# Side-chain swaps in a nanobody against an Immunity protein 52 domain-containing protein

Target sequence: MSITNPQVIDIWVIPTWEPSNIVLIISDHLEWGDKAQQGEHLQLLQDKINTYVAFIESGEIYTEIPGALGKSPLIRINGLYELPEQGEFFIDRAAEVLKEVGIRLEFVLDENETIRNM

Starting nanobody (VHH) sequence: DVQLVESGGGLVQPGGSLRLSCAASGFTSNIFAMGWFRQAPGKEREFIGGIKTILNRPYYAVSVKGRFTISRDNSKNTLYLQMNSLRPEDTAVYYCAADVDSTGVPSEDYDYWGQGTLVTVSS

Predicted structure:
């Protein structure tokens, strides 16, 4: 599952080292490319984030993940490629908006599969 | 090229309904907000309402609250305005606008504008 399938939740984790959190992960495998490709990429991220927020706000998260009840939601974008400048601005602005509804957002560069699988 | 194209305007009787669409294309930056404005002859442009693309939740001017509904197609950058219970004072050219400035906050600070579509409410 990945960013190109906007209707699904890719991965979720309740980390043992932060058990008060429920982490919903977007798998972003796309290169950023030129400005037009960056714009399209950001539209995919926007759609994916909105799907994740709807999953949380509808309460479907508690039906699918009963252990998520009472935990703080974090949406994490696991990207294979570094954010371009407009990607950094997008994440900052999106994080501000999501904070208003109690949802944290972060981007993590996944350059090393060994680190990610730890 | 960047374009915002409104459609769906026309003549409608008082109490009637009309649905406007705005298709966005050619954008190389993220669209952070989209909005609807209107301008009646001899009047200042009036903000009707908008939607922030994250959370996708609309907000409305008091003058149209309860009668107009704004929505956006998640995957197509298409903004809609459903207008119900139309009144003669709703007669105006309706404009779609988009904000791509990642630092912009106010609903009045839009970067791109459509050509407008005329809505006439008359018996």
């Amino acid at each position: 599952m990945s960013i190109t399938n906007p209707q699904v939740i890719d991965i979720w984790v309740i980390p043992t080292w932060e058990p008060s959190n429920i982490v919903l992960i977007i798998s972003d495998h796309l290169e950023w490319g030129d400005k037009a490709q960056q714009g399209e990429h950001l539209q995919l991220l926007q759609d994916k984030i909105n799907t994740y927020v709807a999953f949380i706000e509808s309460g479907e998260i508690y039906t699918e993940i009963p252990g998520a009840l009472g935990k703080s939601p974090l949406i994490r974008i696991n990207g294979l490629y570094e954010l371009p400048e407009q990607g950094e601005f997008f994440i900052d602005r999106a994080a501000e908006v999501l904070k208003e509804v109690g949802i944290r957002l972060e981007f993590v560069l996944d350059e090393n599969e060994t680190i990610r699988n730890m | 090229d960047v374009q915002l194209v409104e459609s769906g305007g026309g003549l409608v009787q008082p109490g009637g309904s009309l649905r406007l669409s705005c298709a966005a294309s050619g954008f190389t930056s993220n669209i952070f907000a989209m909005g609807w404005f209107r301008q009646a002859p001899g009047k200042e442009r009036e903000f009707i309402g908008g939607i922030k693309t994250i959370l996708n939740r609309p907000y409305y001017a008091v003058s149209v609250k309860g009668r107009f509904t704004i929505s956006r197609d998640n995957s197509k950058n298409t903004l809609y305005l459903q207008m119900n219970s139309l009144r003669p004072e709703d007669t105006a050219v309706y404009y779609c606008a988009a904000d791509v400035d990642s630092t912009g906050v106010p609903s009045e600070d839009y970067d791109y504008w459509g050509q407008g579509t005329l809505v006439t409410v008359s018996s």

The target is an Immunity protein 52 domain-containing protein, or possibly one domain of it. Its helical site combines hydrophobic residues (L42, F89, F90, A94, V97, L98, V101) with polar and charged ones (K35, Q46, N50, E57, Q86, R93). The starting nanobody engages it mainly through the CDR1 and CDR2 loops. Numbering is sequential along each chain and follows no antibody scheme.

All structures and binding changes described here are computational predictions, not experimental observations. Each mutant is compared with the parent sequence, the best design up to that point.

## 1. Positions 30 and 52

The swaps are N to S at position 30 (CDR1) and K to Q at position 52 (CDR2). Binder N30 rests against target L42 and F90, while K52 has no stable partner. The mutant scores below the parent sequence. Its placement on the target is uncertain, so contacts cannot explain the drop.

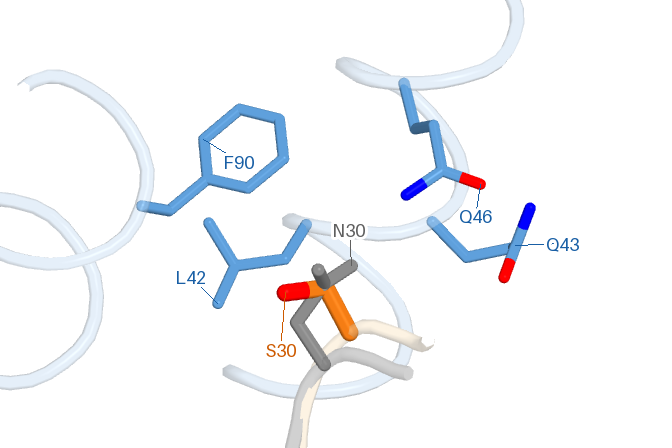
N to S at position 30, with the old side chain gray, the new one orange, and target L42, Q43, Q46 and F90 blue. Only one of the repeated predictions is pictured each time, with dashes for its possible hydrogen bonds; some don't hold up in repeat predictions, and the text doesn't count them.

## 2. Positions 54 and 55

CDR2 changes from I to S at position 54 and L to N at position 55. Binder I54 nestles among target Q46, F90, A94, V97 and L98. Binder L55 meets target V53, V97, L98 and V101, and has a backbone hydrogen bond to N50. These swaps are expected to reduce affinity. No reliable complex emerges, plausibly because polar side chains suit this hydrophobic patch poorly.

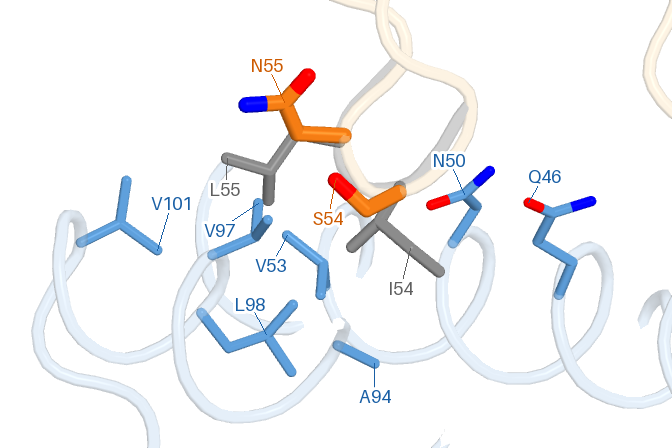
I to S at position 54 and L to N at position 55, overlaid on the parent pose near target A94, V97, L98 and V101.

## 3. Positions 32 and 102

This mutant carries F to S at position 32 (CDR1) and S to D at position 102 (CDR3). Binder F32 lies against target R93, and binder S102 grazes target F89. It scores below the parent sequence and cannot be placed reliably. Losing the ring that lies against the arginine may contribute.

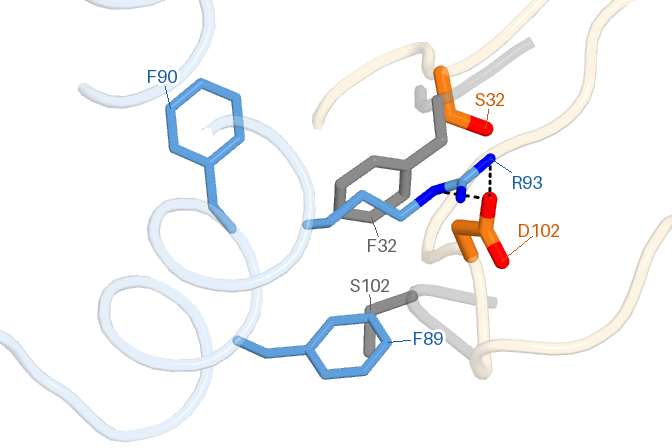
F to S at position 32 and S to D at position 102, with target F89, F90 and R93.

## 4. Positions 28 and 54

T to D at position 28 (CDR1) accompanies I to T at position 54. Binder T28 touches target K35 and A36 and has a backbone hydrogen bond to Q86; binder I54 occupies the hydrophobic patch. Reduced affinity is expected. The geometry is unresolved, but threonine, though branched like isoleucine, may offer too little nonpolar surface.

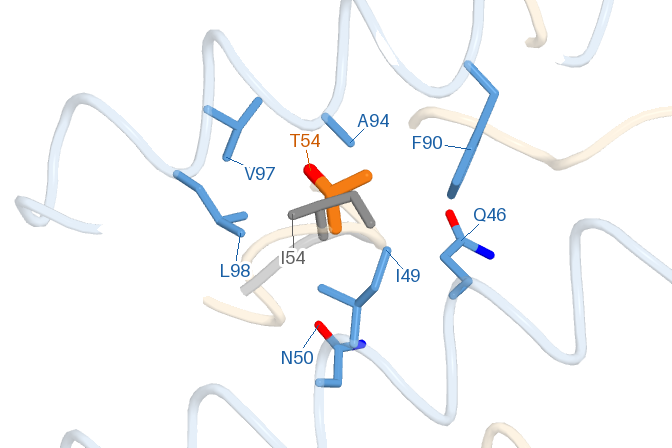
I to T at position 54, overlaid on the parent pose near target F90, A94, V97 and L98.

## 5. Positions 53 and 54

The swaps are T to Q at position 53 and I to S at position 54. Binder T53, next to the patch-filling I54, hydrogen-bonds to target Q46 and, through the backbone, to N50. The result scores below the parent sequence, with no dependable pose. This again suggests that position 54 needs hydrophobic bulk, although the neighboring swap may also matter.

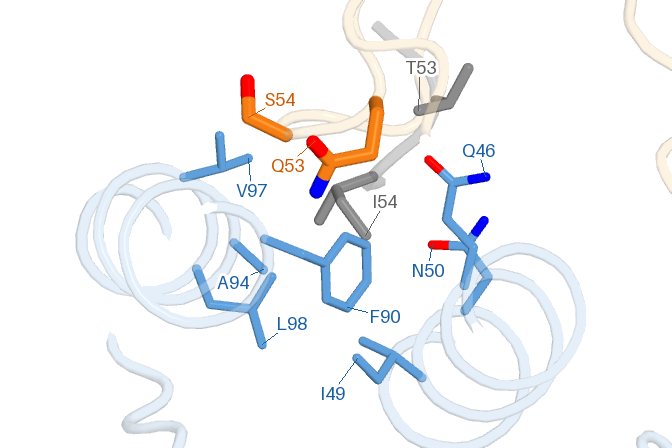
T to Q at position 53 and I to S at position 54, overlaid on the parent pose near target Q46, N50, F90 and V97.

## 6. Positions 32 and 102

F to I at position 32 is paired with S to V at position 102, replacing the ring against target R93 and the serine near target F89. The pair is expected to reduce affinity. No clear arrangement is predicted, but hydrophobicity alone may not replace a flat aromatic face.

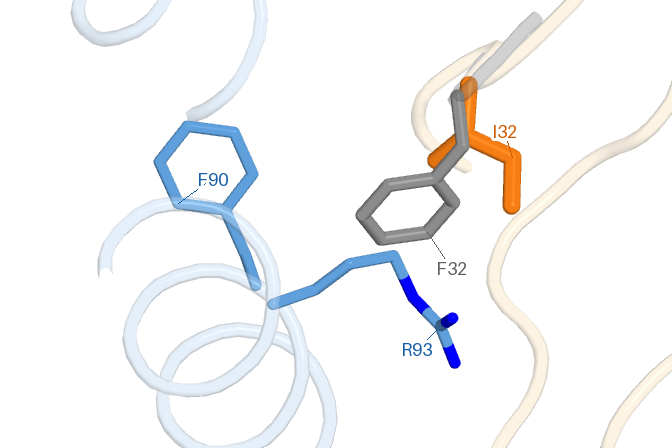
F to I at position 32, with target F90 and R93.

## 7. Positions 28 and 32

CDR1 takes T to R at position 28 and F to P at position 32. The threonine contacts target K35, A36 and Q86, and the phenylalanine target R93. This mutant scores below the parent sequence, and its pose is uncertain. Arginine could repel target K35, while proline could distort the loop.

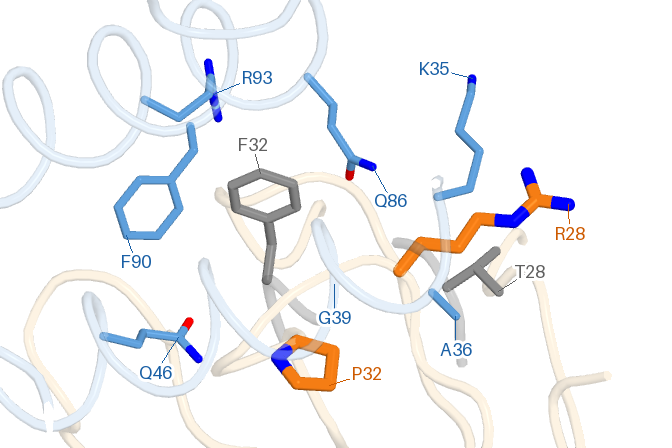
T to R at position 28 and F to P at position 32, overlaid on the parent pose near target K35, A36, Q86 and R93.

## 8. Positions 52 and 99

K to Q at position 52 is combined with D to N at position 99 (CDR3). Neither original residue contacts the target consistently. The mutant scores far above the parent sequence and replaces it.

Binder Q52 now rests on target V97, while binder N99 has no stable contact. Elsewhere, binder F32 gains target F89, and backbone hydrogen bonds link binder I54 to target N50 and binder D101 to target R93. Binder T28 loses target A36, and binder L55 loses target N50 and V53.

Replacing these charges with neutral amides may let the loops settle differently. The same glutamine appears in the lower-scoring mutant 1, so it cannot take sole credit.

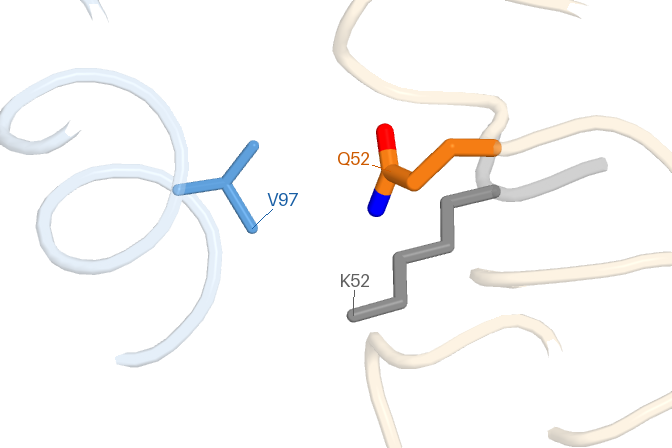
K to Q at position 52, with target V97.

## 9. Positions 28 and 54

The swaps are T to F at position 28 and I to Y at position 54. The threonine contacts target K35 and Q86; the isoleucine fills the hydrophobic patch and bonds through the backbone to target N50. A large reduction in affinity is expected. No trustworthy complex is obtained, and tyrosine may be too bulky for the patch.

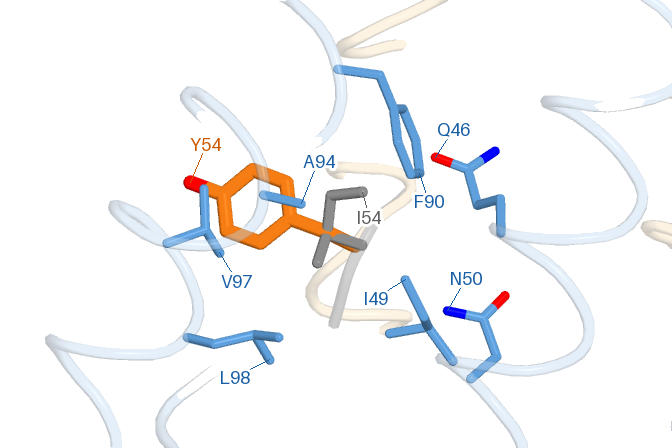
I to Y at position 54, overlaid on the parent pose near target N50, F90, A94 and L98.

## 10. Positions 29 and 30

CDR1 changes from S to L at position 29 and N to V at position 30. The serine brushes target Q86, while the asparagine hydrogen-bonds to target Q46 and touches F90. The mutant scores about level with the parent sequence, which is retained.

Binder L29 stays peripheral, and binder V30 trades the hydrogen bond for packing against target L42 as well as F90. Binder I31 gains a backbone hydrogen bond to target Q46, and binder T103 exchanges target R93 for E96. Gains and losses appear to balance.

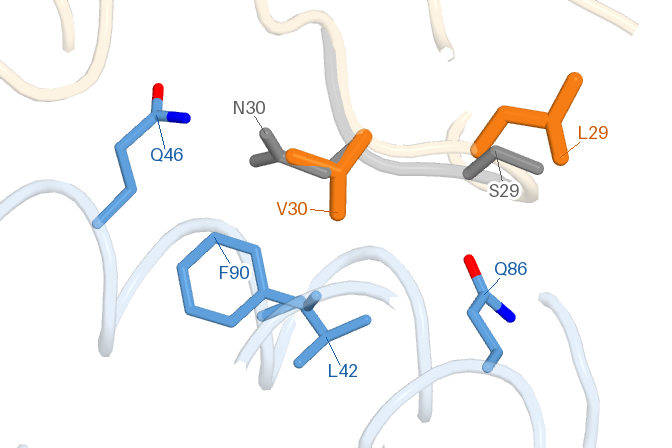
S to L at position 29 and N to V at position 30, with target L42, Q46, Q86 and F90.

## 11. Positions 31 and 55

I to Q at position 31 (CDR1) accompanies L to I at position 55. Binder I31 skims target Q46, and binder L55 lies against target V97 and V101. The mutant scores far below the parent sequence, with no reliable placement. Branching closer to the backbone may fit poorly at position 55, or I31 may support its own loop.

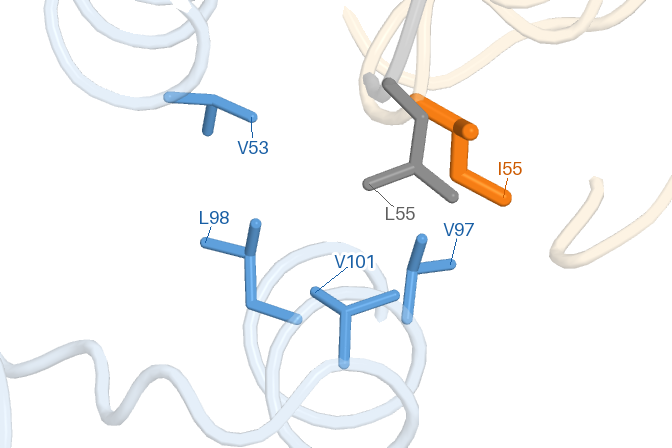
L to I at position 55, overlaid on the parent pose near target V53, V97, L98 and V101.

## 12. Positions 28 and 54

This mutant has T to I at position 28, where threonine meets target K35 and Q86, and I to L at position 54, in the hydrophobic patch. It is expected to have reduced affinity.

Binder I28 only grazes target Q43. Binder L54 keeps target N50, A94, V97 and L98 and gains I49, but loses Q46 and F90. CDR1 contacts also shift: among other changes, binder F27 reaches target Q86 and binder N30 loses its hydrogen bond to target Q46. Side-chain shape may therefore matter as well as hydrophobicity.

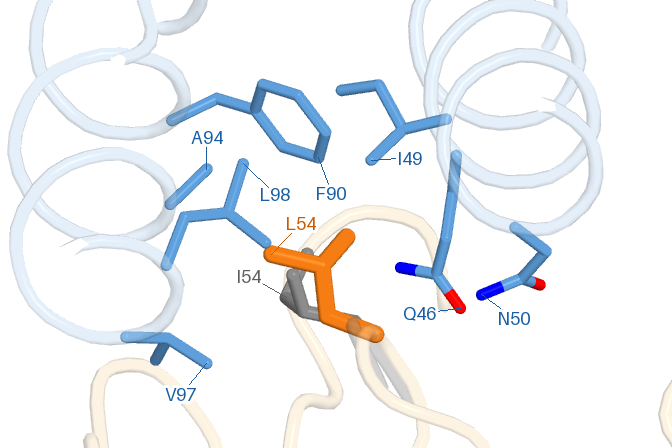
I to L at position 54, with target Q46, I49, F90, A94, V97 and L98.

## 13. Positions 30 and 101

The swaps are N to I at position 30 and D to L at position 101 (CDR3). The asparagine contacts target Q46 and F90, and the aspartate has a backbone hydrogen bond to target R93. The mutant scores far below the parent sequence. Binder I30 meets target L42, Q43, Q46 and F90, and binder L101 meets target F89, but both positions lose their hydrogen bonds. Since mutant 10 tolerates that loss at position 30, the swap at 101 or the extra bulk at 30 is the likelier cause.

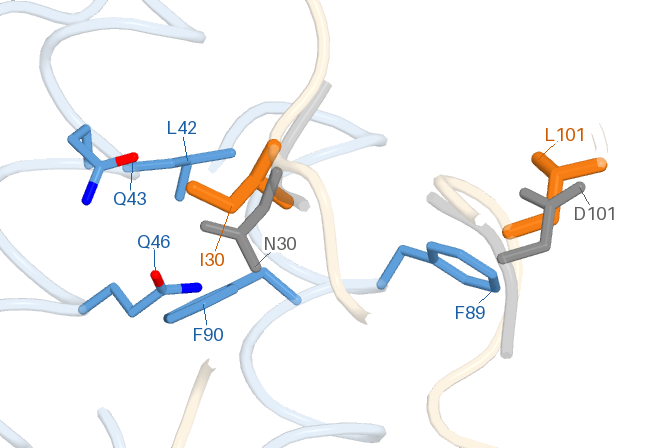
N to I at position 30 and D to L at position 101, with target L42, Q43, Q46, F89 and F90.

## 14. Positions 30 and 31

N to W at position 30 is paired with I to H at position 31. The asparagine bonds to target Q46 and touches F90; the isoleucine only brushes Q46. The swaps are expected to reduce affinity greatly.

Binder W30 contacts target L42, F89 and F90 and hydrogen-bonds to Q86, while binder H31 stays marginal. However, binder T28 loses its bond to target Q86, and binder F32 loses target F89. Tryptophan may gain its contacts by displacing its neighbors.

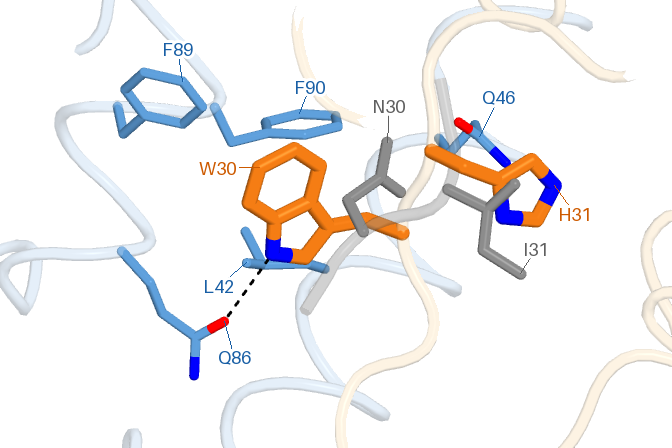
N to W at position 30 and I to H at position 31, with target L42, Q46, Q86, F89 and F90.

## 15. Positions 30 and 101

The swaps are N to G at position 30 and D to R at position 101. The asparagine contacts target Q46 and F90, and the aspartate bonds through the backbone to target R93. Together they are expected to enhance affinity, and this mutant becomes the parent sequence.

Binder G30 only skims target L42 and F90, and binder R101 keeps the backbone bond. Binder T103 gains target E96, while binder T28 loses its bond to target Q86. Glycine may relax CDR1, and a positive CDR3 residue may suit target E96, although no salt bridge to it appears. Neither swap is tested alone.

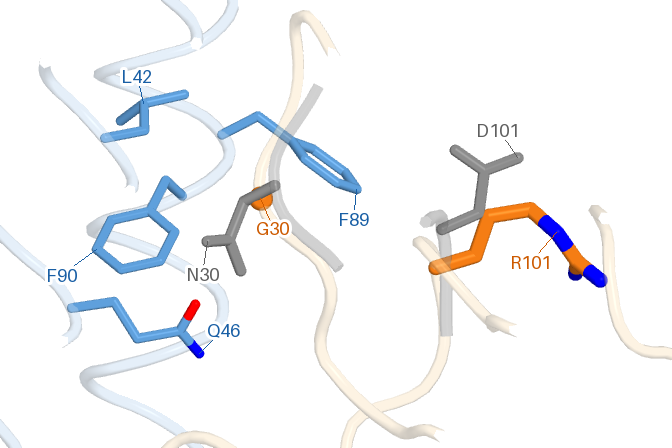
N to G at position 30 and D to R at position 101, with target L42, Q46, F89 and F90.

## 16. Positions 30 and 32

CDR1 takes G to W at position 30 and F to L at position 32. The glycine lightly touches target L42 and F90, and the phenylalanine sits against target F89, F90 and R93. The result scores far below the parent sequence. Binder W30 finds no stable partner, and binder L32 keeps only target R93. Lost aromatic packing and unaccommodated bulk are both plausible causes.

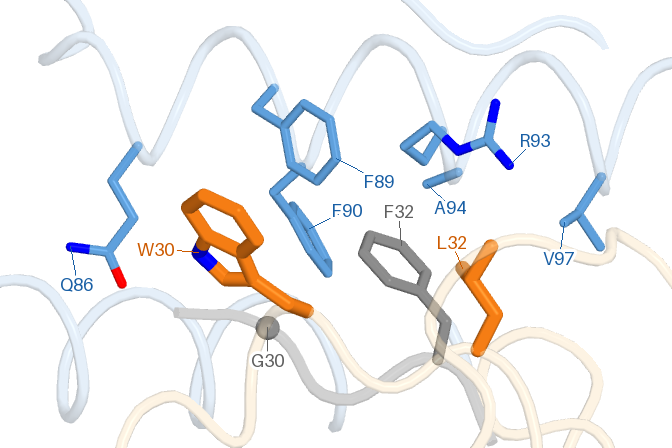
G to W at position 30 and F to L at position 32, with target Q86, F89, F90 and R93.

## 17. Positions 52 and 101

Q to L at position 52 accompanies R to D at position 101. The glutamine touches target V97, and the arginine holds the backbone bond to target R93. Sharply reduced affinity is expected, and the pose is unresolved. Because mutant 8 accommodates aspartate at 101, the leucine is suspect, but the swaps cannot be separated.

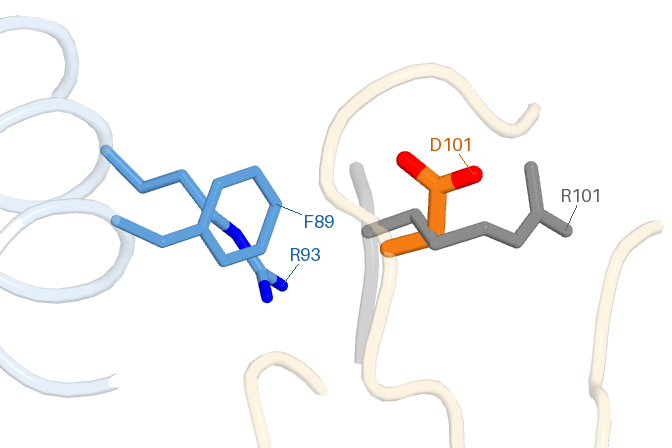
R to D at position 101, with target F89 and R93.

## 18. Positions 52 and 53

CDR2 changes from Q to N at position 52 and T to I at position 53. The glutamine rests on target V97, and the threonine hydrogen-bonds to target Q46 and N50. The mutant scores below the parent sequence. Binder N52 scarcely reaches target V97, binder I53 keeps only the backbone bond to target N50, and binder T103 loses target E96. The shorter amide and missing hydroxyl may both contribute.

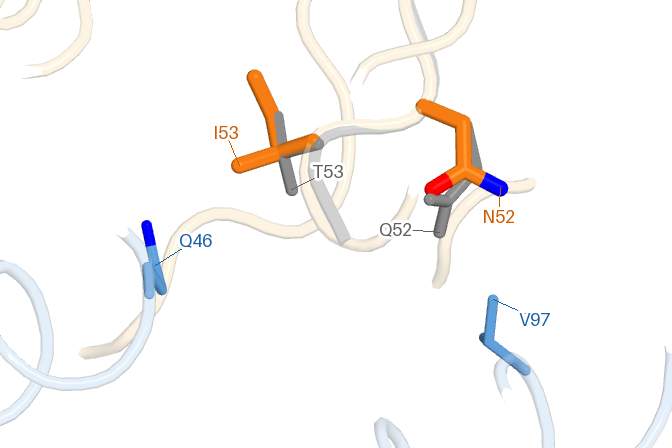
Q to N at position 52 and T to I at position 53, with target Q46 and V97.

## Final design and what the target favors

The best design is mutant 15, which scores far above the start and has a confidently predicted interface. It carries N to G at position 30, K to Q at position 52, D to N at position 99 and D to R at position 101.

Final sequence: DVQLVESGGGLVQPGGSLRLSCAASGFTSGIFAMGWFRQAPGKEREFIGGIQTILNRPYYAVSVKGRFTISRDNSKNTLYLQMNSLRPEDTAVYYCAANVRSTGVPSEDYDYWGQGTLVTVSS

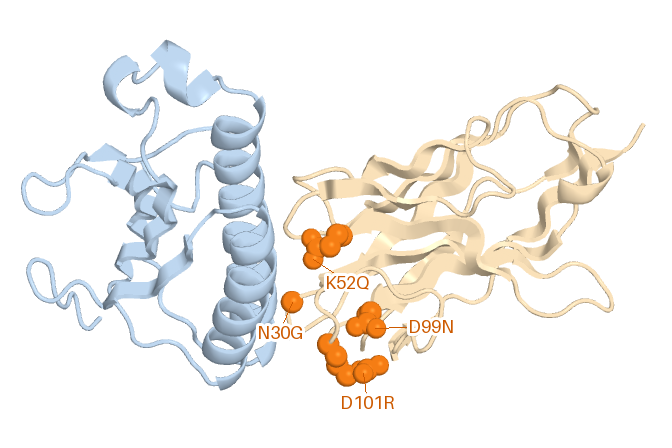
The final complex, with the target pale blue, the binder pale orange and side chains that differ from the start as orange spheres.

The predictions favor a hydrophobic CDR2 center, with binder I54 against target F90, A94, V97 and L98, and binder L55 against target V97 and V101. Around it, binder Q52 reaches target V97, the hydroxyl of binder T53 suits target Q46, and binder R57, never varied, forms a salt bridge with target E57.

In CDR1 they favor an aromatic ring at position 32, against target F89, F90 and R93, and a compact residue at position 30. In CDR3 they favor N99 and R101 over the original aspartates, each alongside its partner swap, with binder T103 against target R93, E96 and V97.

Because every swap comes in a pair, single-position preferences remain inferences. The predictions argue against small polar residues or tyrosine at position 54, tryptophan at position 30 and removal of the ring at position 32. Even exchanging leucine and isoleucine at positions 54 and 55 warrants caution.